Designing a minibinder against the Autographiviridae HNS binding protein

The target is the HNS binding protein from Autographiviridae, possibly a single domain of it: MNDLIKVCTAIHQDPKAFQSDYARKHAYHIAEAASRGLITCITMGLNRGKWFVTQAGLELVKTQQQ

The starting binder is: SSQAERDRILVALKVIQIFSRMFELLDKFGDNPPPSVQRAAERLQRAAYSAQLSLAKGELSKEEAKAILEEEFEKFKAEAEAN

Predicted complex (target, then binder):
Amino acid sequence: MNDLIKVCTAIHQDPKAFQSDYARKHAYHIAEAASRGLITCITMGLNRGKWFVTQAGLELVKTQQQ
Amino acid sequence: SSQAERDRILVALKVIQIFSRMFELLDKFGDNPPPSVQRAAERLQRAAYSAQLSLAKGELSKEEAKAILEEEFEKFKAEAEAN
Repeated sequence: MNDLIKVCTAIHQDPKAFQSDYARKHAYHIAEAASRGLITCITMGLNRGKWFVTQAGLELVKTQQQ
Repeated sequence: SSQAERDRILVALKVIQIFSRMFELLDKFGDNPPPSVQRAAERLQRAAYSAQLSLAKGELSKEEAKAILEEEFEKFKAEAEAN
């Protein structure tokens, strides 16, 4: 599983704030995933500014696990 | 090089600053930003990370990346303030 899939999986299991240490440490793969529409932090309420995996991101992770 | 690494760090910090300002503007809408405002936020997000990636690849200068971030933020701000 490549590093992009690892980052999407980690975010799906535990949403991370866009300013978190995790997001800074993995900035390149966050940028790649966000630029492709696989994750978004445009979220509201209690989840404000946390990275979540989009439907497209979930489908990519699912396809790579097969 | 150390210059390229400093540039990447400076632009990454600018992205965090821009997003903090974006969320401050979004807060006035609570859980229900108008669709046009939400689309503008999503455009800003995509443009910011595309610029950061292009800088990391050597395809943009630091100044070009910062200019993209500022331009896209101003588009978002205009949309948020119009609503």

All structures and binding outcomes here are computational predictions, and none has been measured.

Mutant 1. E42I replaces a helix 2 glutamate of the binder that packs on target I42. Predicted affinity decreases sharply. The new side chain still meets target I42, and binder F23 adds target C41, so the contacts do not explain the loss. A β-branched residue may sit poorly in this helix.

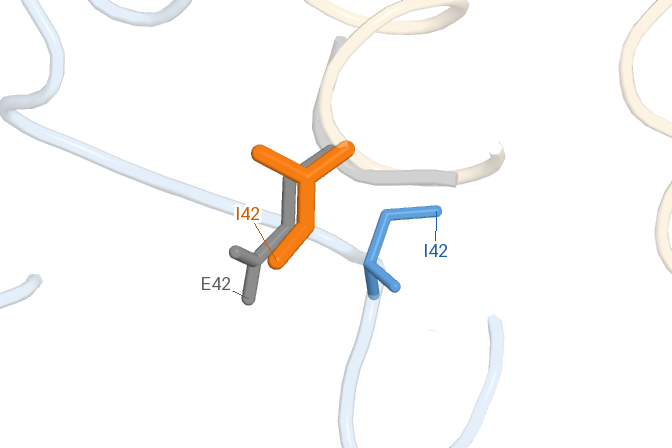
E42I beside target I42, with the old side chain gray, the new one orange and target residues blue. Here and below, any dashes link polar atoms that lie close in one sampled model; the text counts only contacts that most of the models share.

Mutant 2. F23L changes the helix 1 phenylalanine that rests against target F18, I42, R48 and G49. The predicted loss is large, and no reliable pose emerges. Leucine is hydrophobic too, but probably cannot span this patch as a flat ring does.

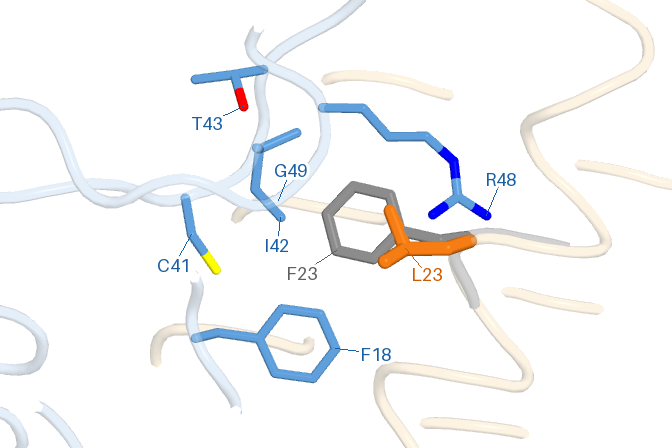
F23L laid onto the parent pose, near target F18, I42, R48 and G49.

Mutant 3. D31A removes a loop aspartate that hydrogen-bonds to the backbone of target G45. The mutant badly underperforms in silico. A31 bonds to G45 through its own backbone, and binder L26 and G30 reach target R48, but binder F23 and E42 leave target I42. The loop change may shift packing farther along the interface.

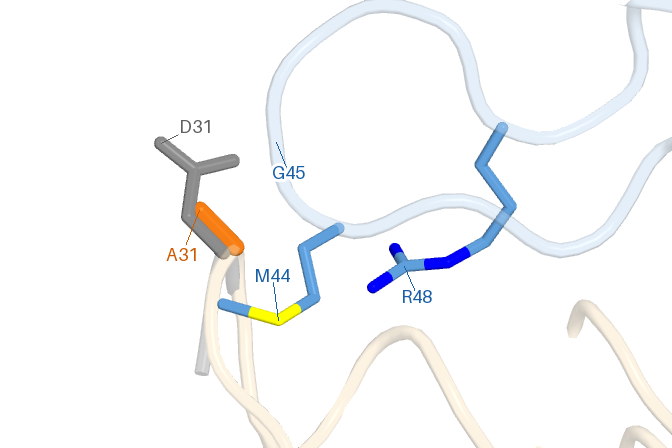
D31A with target M44, G45 and R48.

Mutant 4. A41D/R46A alters two helix 2 residues: A41 lies against target I42, and R46 against target S35. Predicted affinity falls steeply. The binder docks differently, with D41 on target M44 and A46 making no lasting contact. A charge beside hydrophobic I42 may be unwelcome, though either mutation could be responsible.

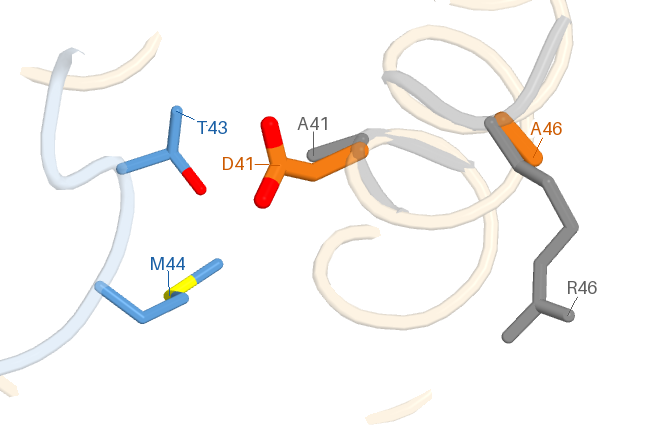
A41D/R46A with target T43 and M44, the old binder laid onto the new pose.

Mutant 5. E24Q/D31N swaps two acids for amides; E24 grazes target R48, and D31 bonds to the target G45 backbone. A large predicted loss follows. N31 keeps that bond, Q24 has no stable contact, and binder F23 adds target C41. Less negative charge near R48 could matter, but the two mutations cannot be separated.

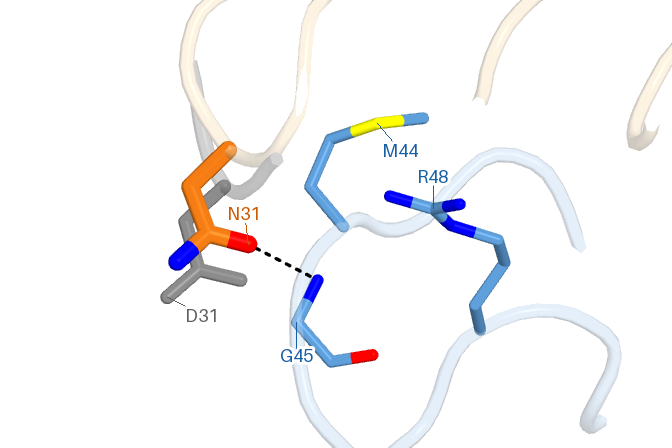
D31N with target M44, G45 and R48.

Mutant 6. D31E lengthens the loop acid that bonds to target G45. It falls far short of the parent sequence in silico. E31 rests on G45 without the hydrogen bond, while binder F23 gains target C41 and the binder G30 backbone bonds to target R48. The longer side chain may fit the loop poorly in this sequence context.

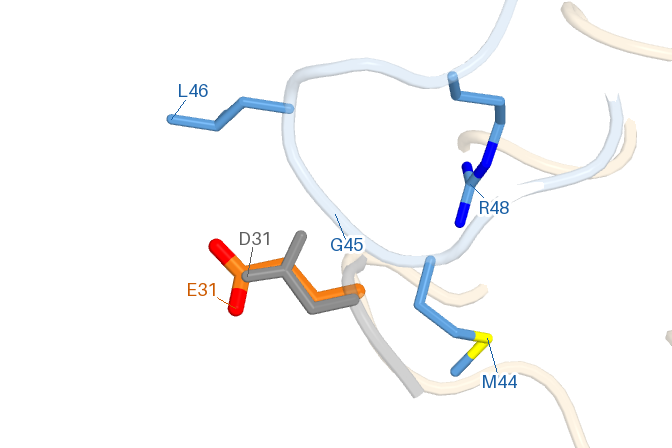
D31E with target M44, G45, L46 and R48.

Mutant 7. In E42L/Q45R, the outgoing E42 packs on target I42. Q45 lies against target T40, I42 and W51, and hydrogen-bonds to T40 and the C41 backbone. Predicted affinity drops greatly, and the model finds no dependable binding mode. Arginine may be too long for the glutamine's site, although leucine could also contribute.

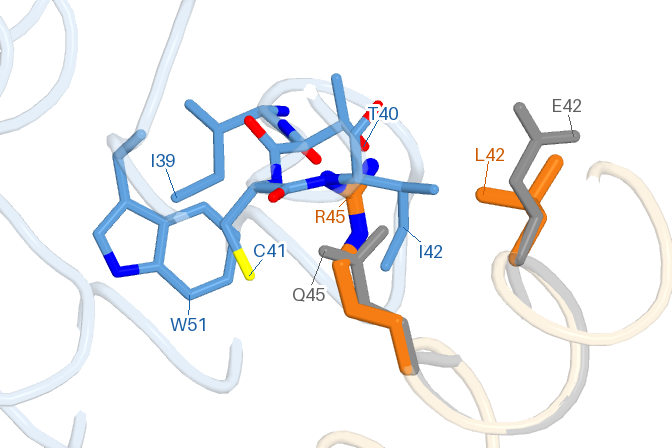
E42L/Q45R laid onto the parent pose, near target T40, C41, I42 and W51.

Mutant 8. E42Y puts an aromatic ring in place of the glutamate on target I42. Predicted affinity is essentially unchanged, and the parent sequence stays. Y42 packs on the same residue. Negative charge therefore seems dispensable here, suggesting that isoleucine's problem lies in its shape.

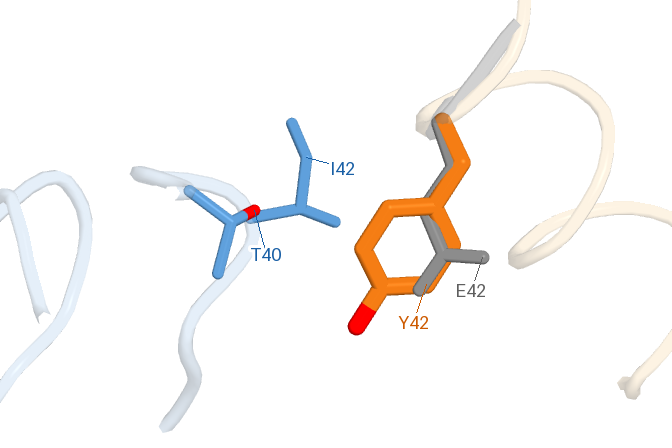
E42Y with target T40 and I42.

Mutant 9. S20D replaces a helix 1 serine that only brushes target F18. Predicted affinity increases, and this becomes the parent sequence. D20 hydrogen-bonds to target Q19, and binder L26 now meets target M44. The carboxylate, a good acceptor for a glutamine amide, probably puts a little-used position to work.

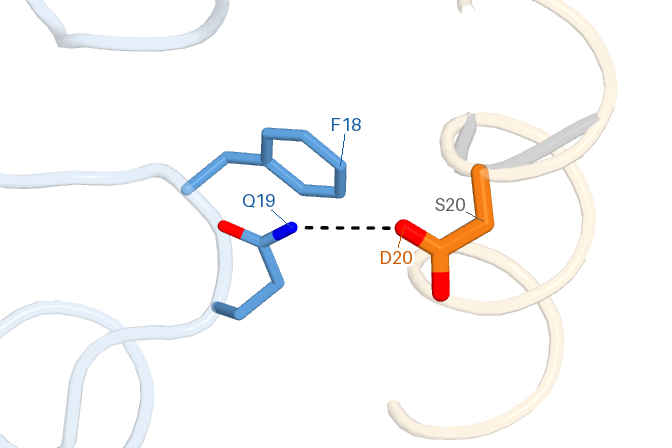
S20D with target F18 and Q19.

Mutant 10. L53R changes a helix 2 leucine that sits against target Y28. The mutant underperforms in silico. R53 leaves Y28, lies along target A31 and E32, and hydrogen-bonds to target S35. These contacts apparently do not repay the lost hydrophobic packing on the tyrosine ring.

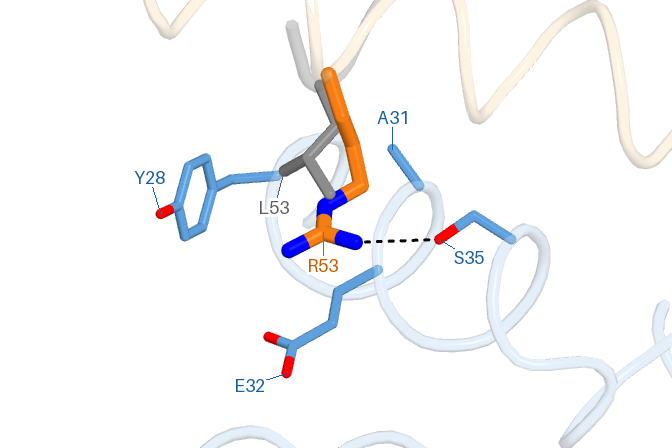
L53R with target Y28, A31, E32 and S35.

Mutant 11. F23V shrinks the residue that, in the current parent sequence, covers target F18, R48 and G49. The result is a heavy predicted loss, with no trustworthy pose. Like leucine, valine probably leaves too much of this surface uncovered.

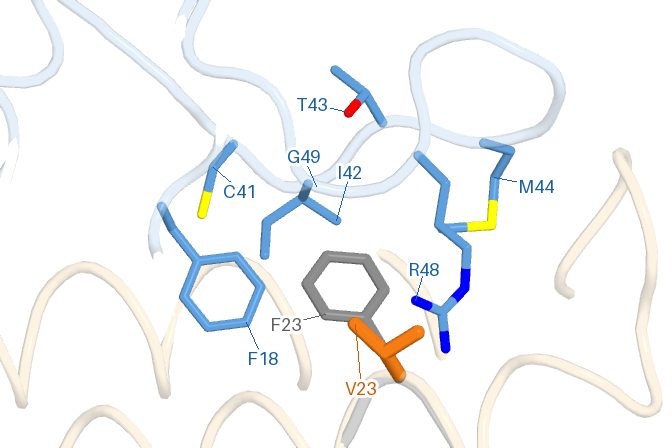
F23V laid onto the parent pose, near target F18, R48 and G49.

Mutant 12. Q45N shortens the glutamine that bonds to target T40 and C41 and packs on T40, I42 and W51. Predicted affinity decreases greatly. N45 retains only the packing on target I42. The amide is the same, but with one methylene fewer it evidently cannot reach its partners.

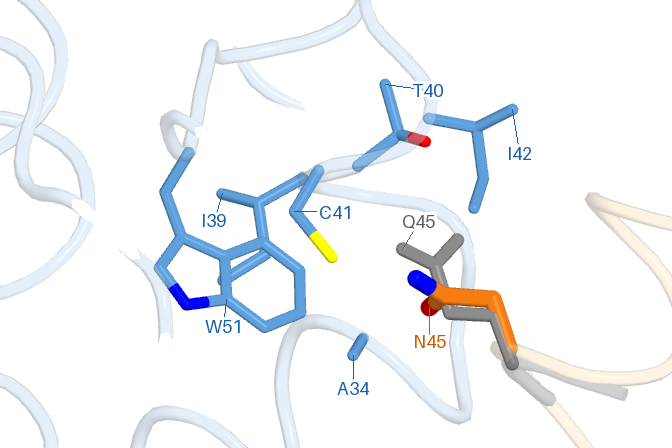
Q45N with target T40, C41, I42 and W51.

Mutant 13. D31E/L69I again alters the aspartate bonded to target G45, together with a helix 3 leucine that makes no steady target contact. The pair outperforms the parent sequence in silico, and both mutations are carried forward. E31 packs on G45, I69 stays off the interface, and binder E42 loses target I42. The contacts offer no clear explanation. Since D31E alone gives a large predicted loss in the starting binder, its effect may depend on S20D, L69I or both.

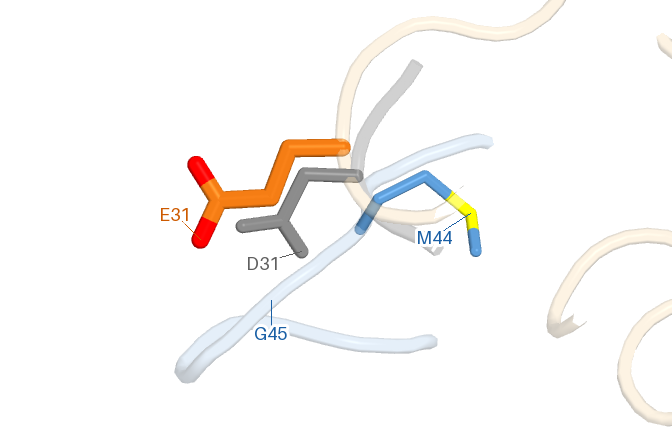
D31E with target M44 and G45.

Mutant 14. F23Y/Q52F adds a hydroxyl to the ring on target F18, M44, R48 and G49, and replaces a glutamine that skims target A27 and A31. Predicted affinity decreases. Y23 loses M44 but bonds to the backbone of target C41, T43 and G49, while F52 packs on target A27, Y28 and A31. Binder I16 also gains target R24, and binder E42 regains target I42. Burying the hydroxyl or fitting the extra ring may cost more than these contacts return, but neither mutation is isolated.

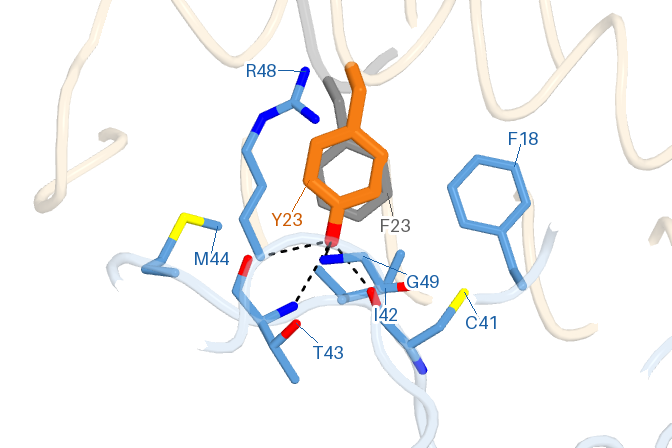
F23Y with target F18, C41, T43, M44, R48 and G49.

Mutant 15. F19L trims a helix 1 phenylalanine that contacts target F18 and C41. This brings a predicted gain, and the mutant becomes the parent sequence. L19 touches only F18, and binder E42 returns to target I42. The smaller side chain may let its neighbors settle closer to the target.

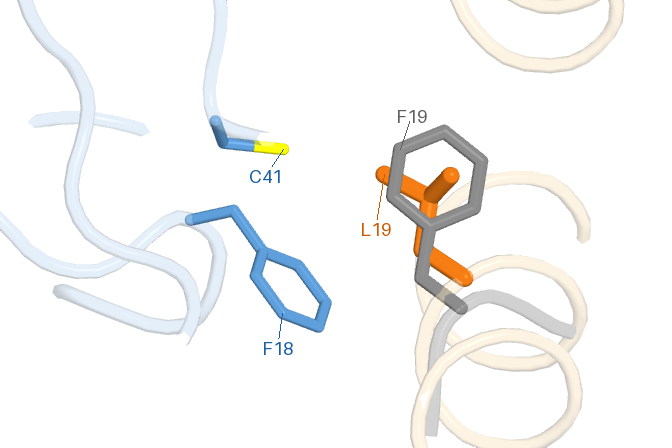
F19L with target F18 and C41.

Mutant 16. F23D places an acid where the ring now packs on target F18, C41, M44, R48 and G49. Predicted affinity plunges, and no convincing complex is found. Although target R48 is nearby, a small charged group is probably a poor substitute for broad nonpolar contact.

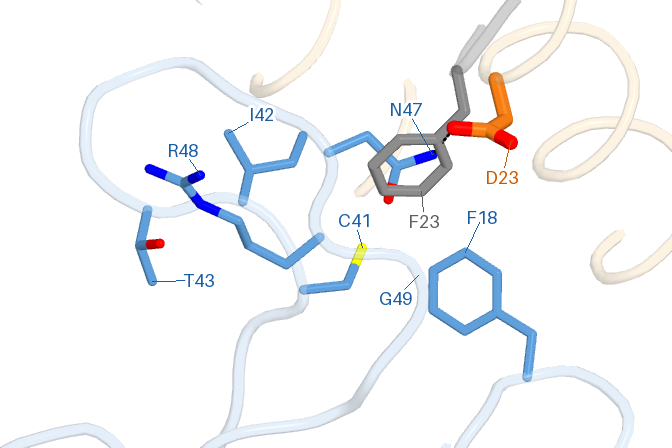
F23D laid onto the parent pose, near target F18, C41, R48 and G49.

Mutant 17. Q45F exchanges the amide bonded to target T40 and C41 for a nonpolar ring. The mutant underperforms by a wide margin in silico. F45 packs on target A34, T40, C41, I42 and W51 but forms no hydrogen bonds, and binder R46 loses target S35. Wider packing apparently cannot compensate for leaving those polar groups without a partner.

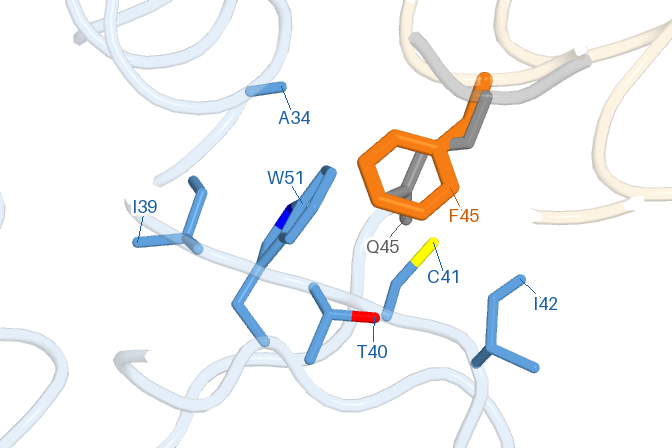
Q45F with target A34, T40, C41, I42 and W51.

Mutant 18. Y49E replaces the helix 2 tyrosine nestled against target I30, A31, A34 and W51. The predicted loss is severe, and the binder has no well-defined pose. Glutamate likely both underfills this hydrophobic surface and pays to shed its water there.

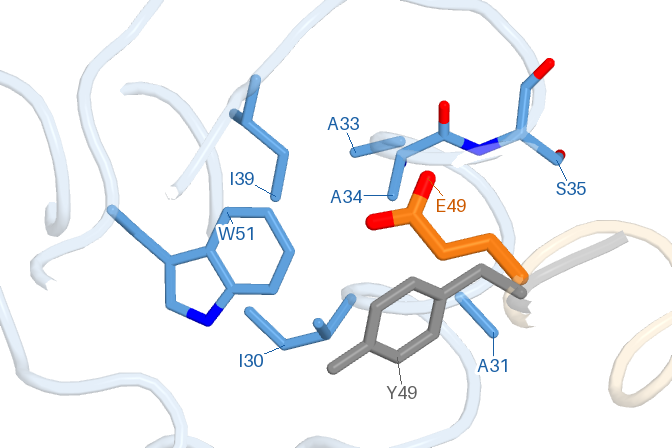
Y49E laid onto the parent pose, near target I30, A31, A34 and W51.

Mutant 19. D27E/Q45H changes the aspartate salt-bridged to target R48 and the glutamine bonded to target T40 and C41. Predicted affinity decreases sharply. E27 hardly reaches R48, and H45 keeps the packing and the C41 bond but not the T40 bond. The binder G30 backbone bonds to R48, while binder D20 loses target F18 and binder F23 and L26 lose target M44. Both mutations disturb polar contacts, so either may be the cause.

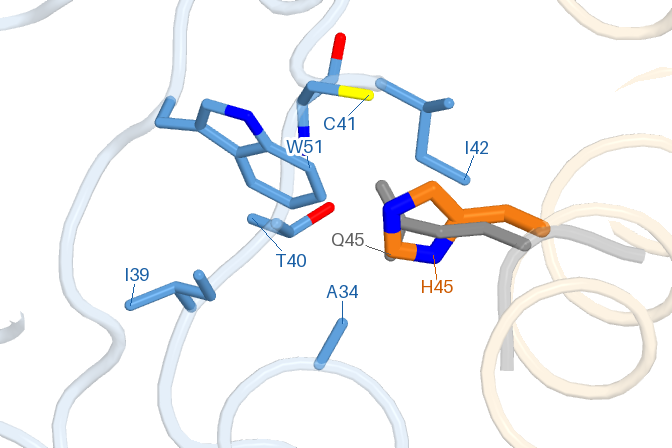
Q45H with target T40, C41, I42 and W51.

The best design is mutant 15, which carries F19L/S20D/D31E/L69I. It far outperforms the starting binder in silico, and its interface is modelled with confidence. Its sequence is: SSQAERDRILVALKVIQILDRMFELLDKFGENPPPSVQRAAERLQRAAYSAQLSLAKGELSKEEAKAIIEEEFEKFKAEAEAN

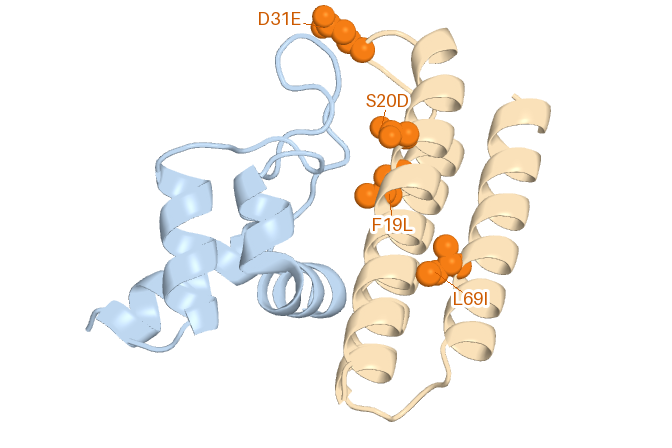
The final complex, with the target pale blue, the binder pale orange and side chains that differ from the start as orange spheres.

For this target, the predictions favor a binder built around F23, Q45 and Y49. Position 23 suits phenylalanine, spread over target F18, C41, M44, R48 and G49. Position 45 suits glutamine, with the length and polarity to bond to target T40 and the C41 backbone. Position 49 suits a large ring against target I30, A31, A34 and W51, although tyrosine is compared only with glutamate.

Around these, the predictions favor aspartate at binder position 20 for target Q19, leucine at 19 for target F18, and leucine at 53 for target Y28. The salt bridge from binder D27 to target R48 seems worth keeping, though it is never tested alone. Binder position 42 accepts glutamate or tyrosine, and glutamate at 31 is favored only alongside D20 and I69.

The predictions argue against smaller or charged residues at binder position 23, an acid at 49, a shorter or nonpolar residue at 45, isoleucine at 42, alanine at 31 and arginine at 53. Added contacts alone do not ensure a predicted gain, especially when they displace a well-placed hydrogen bond or hydrophobic contact.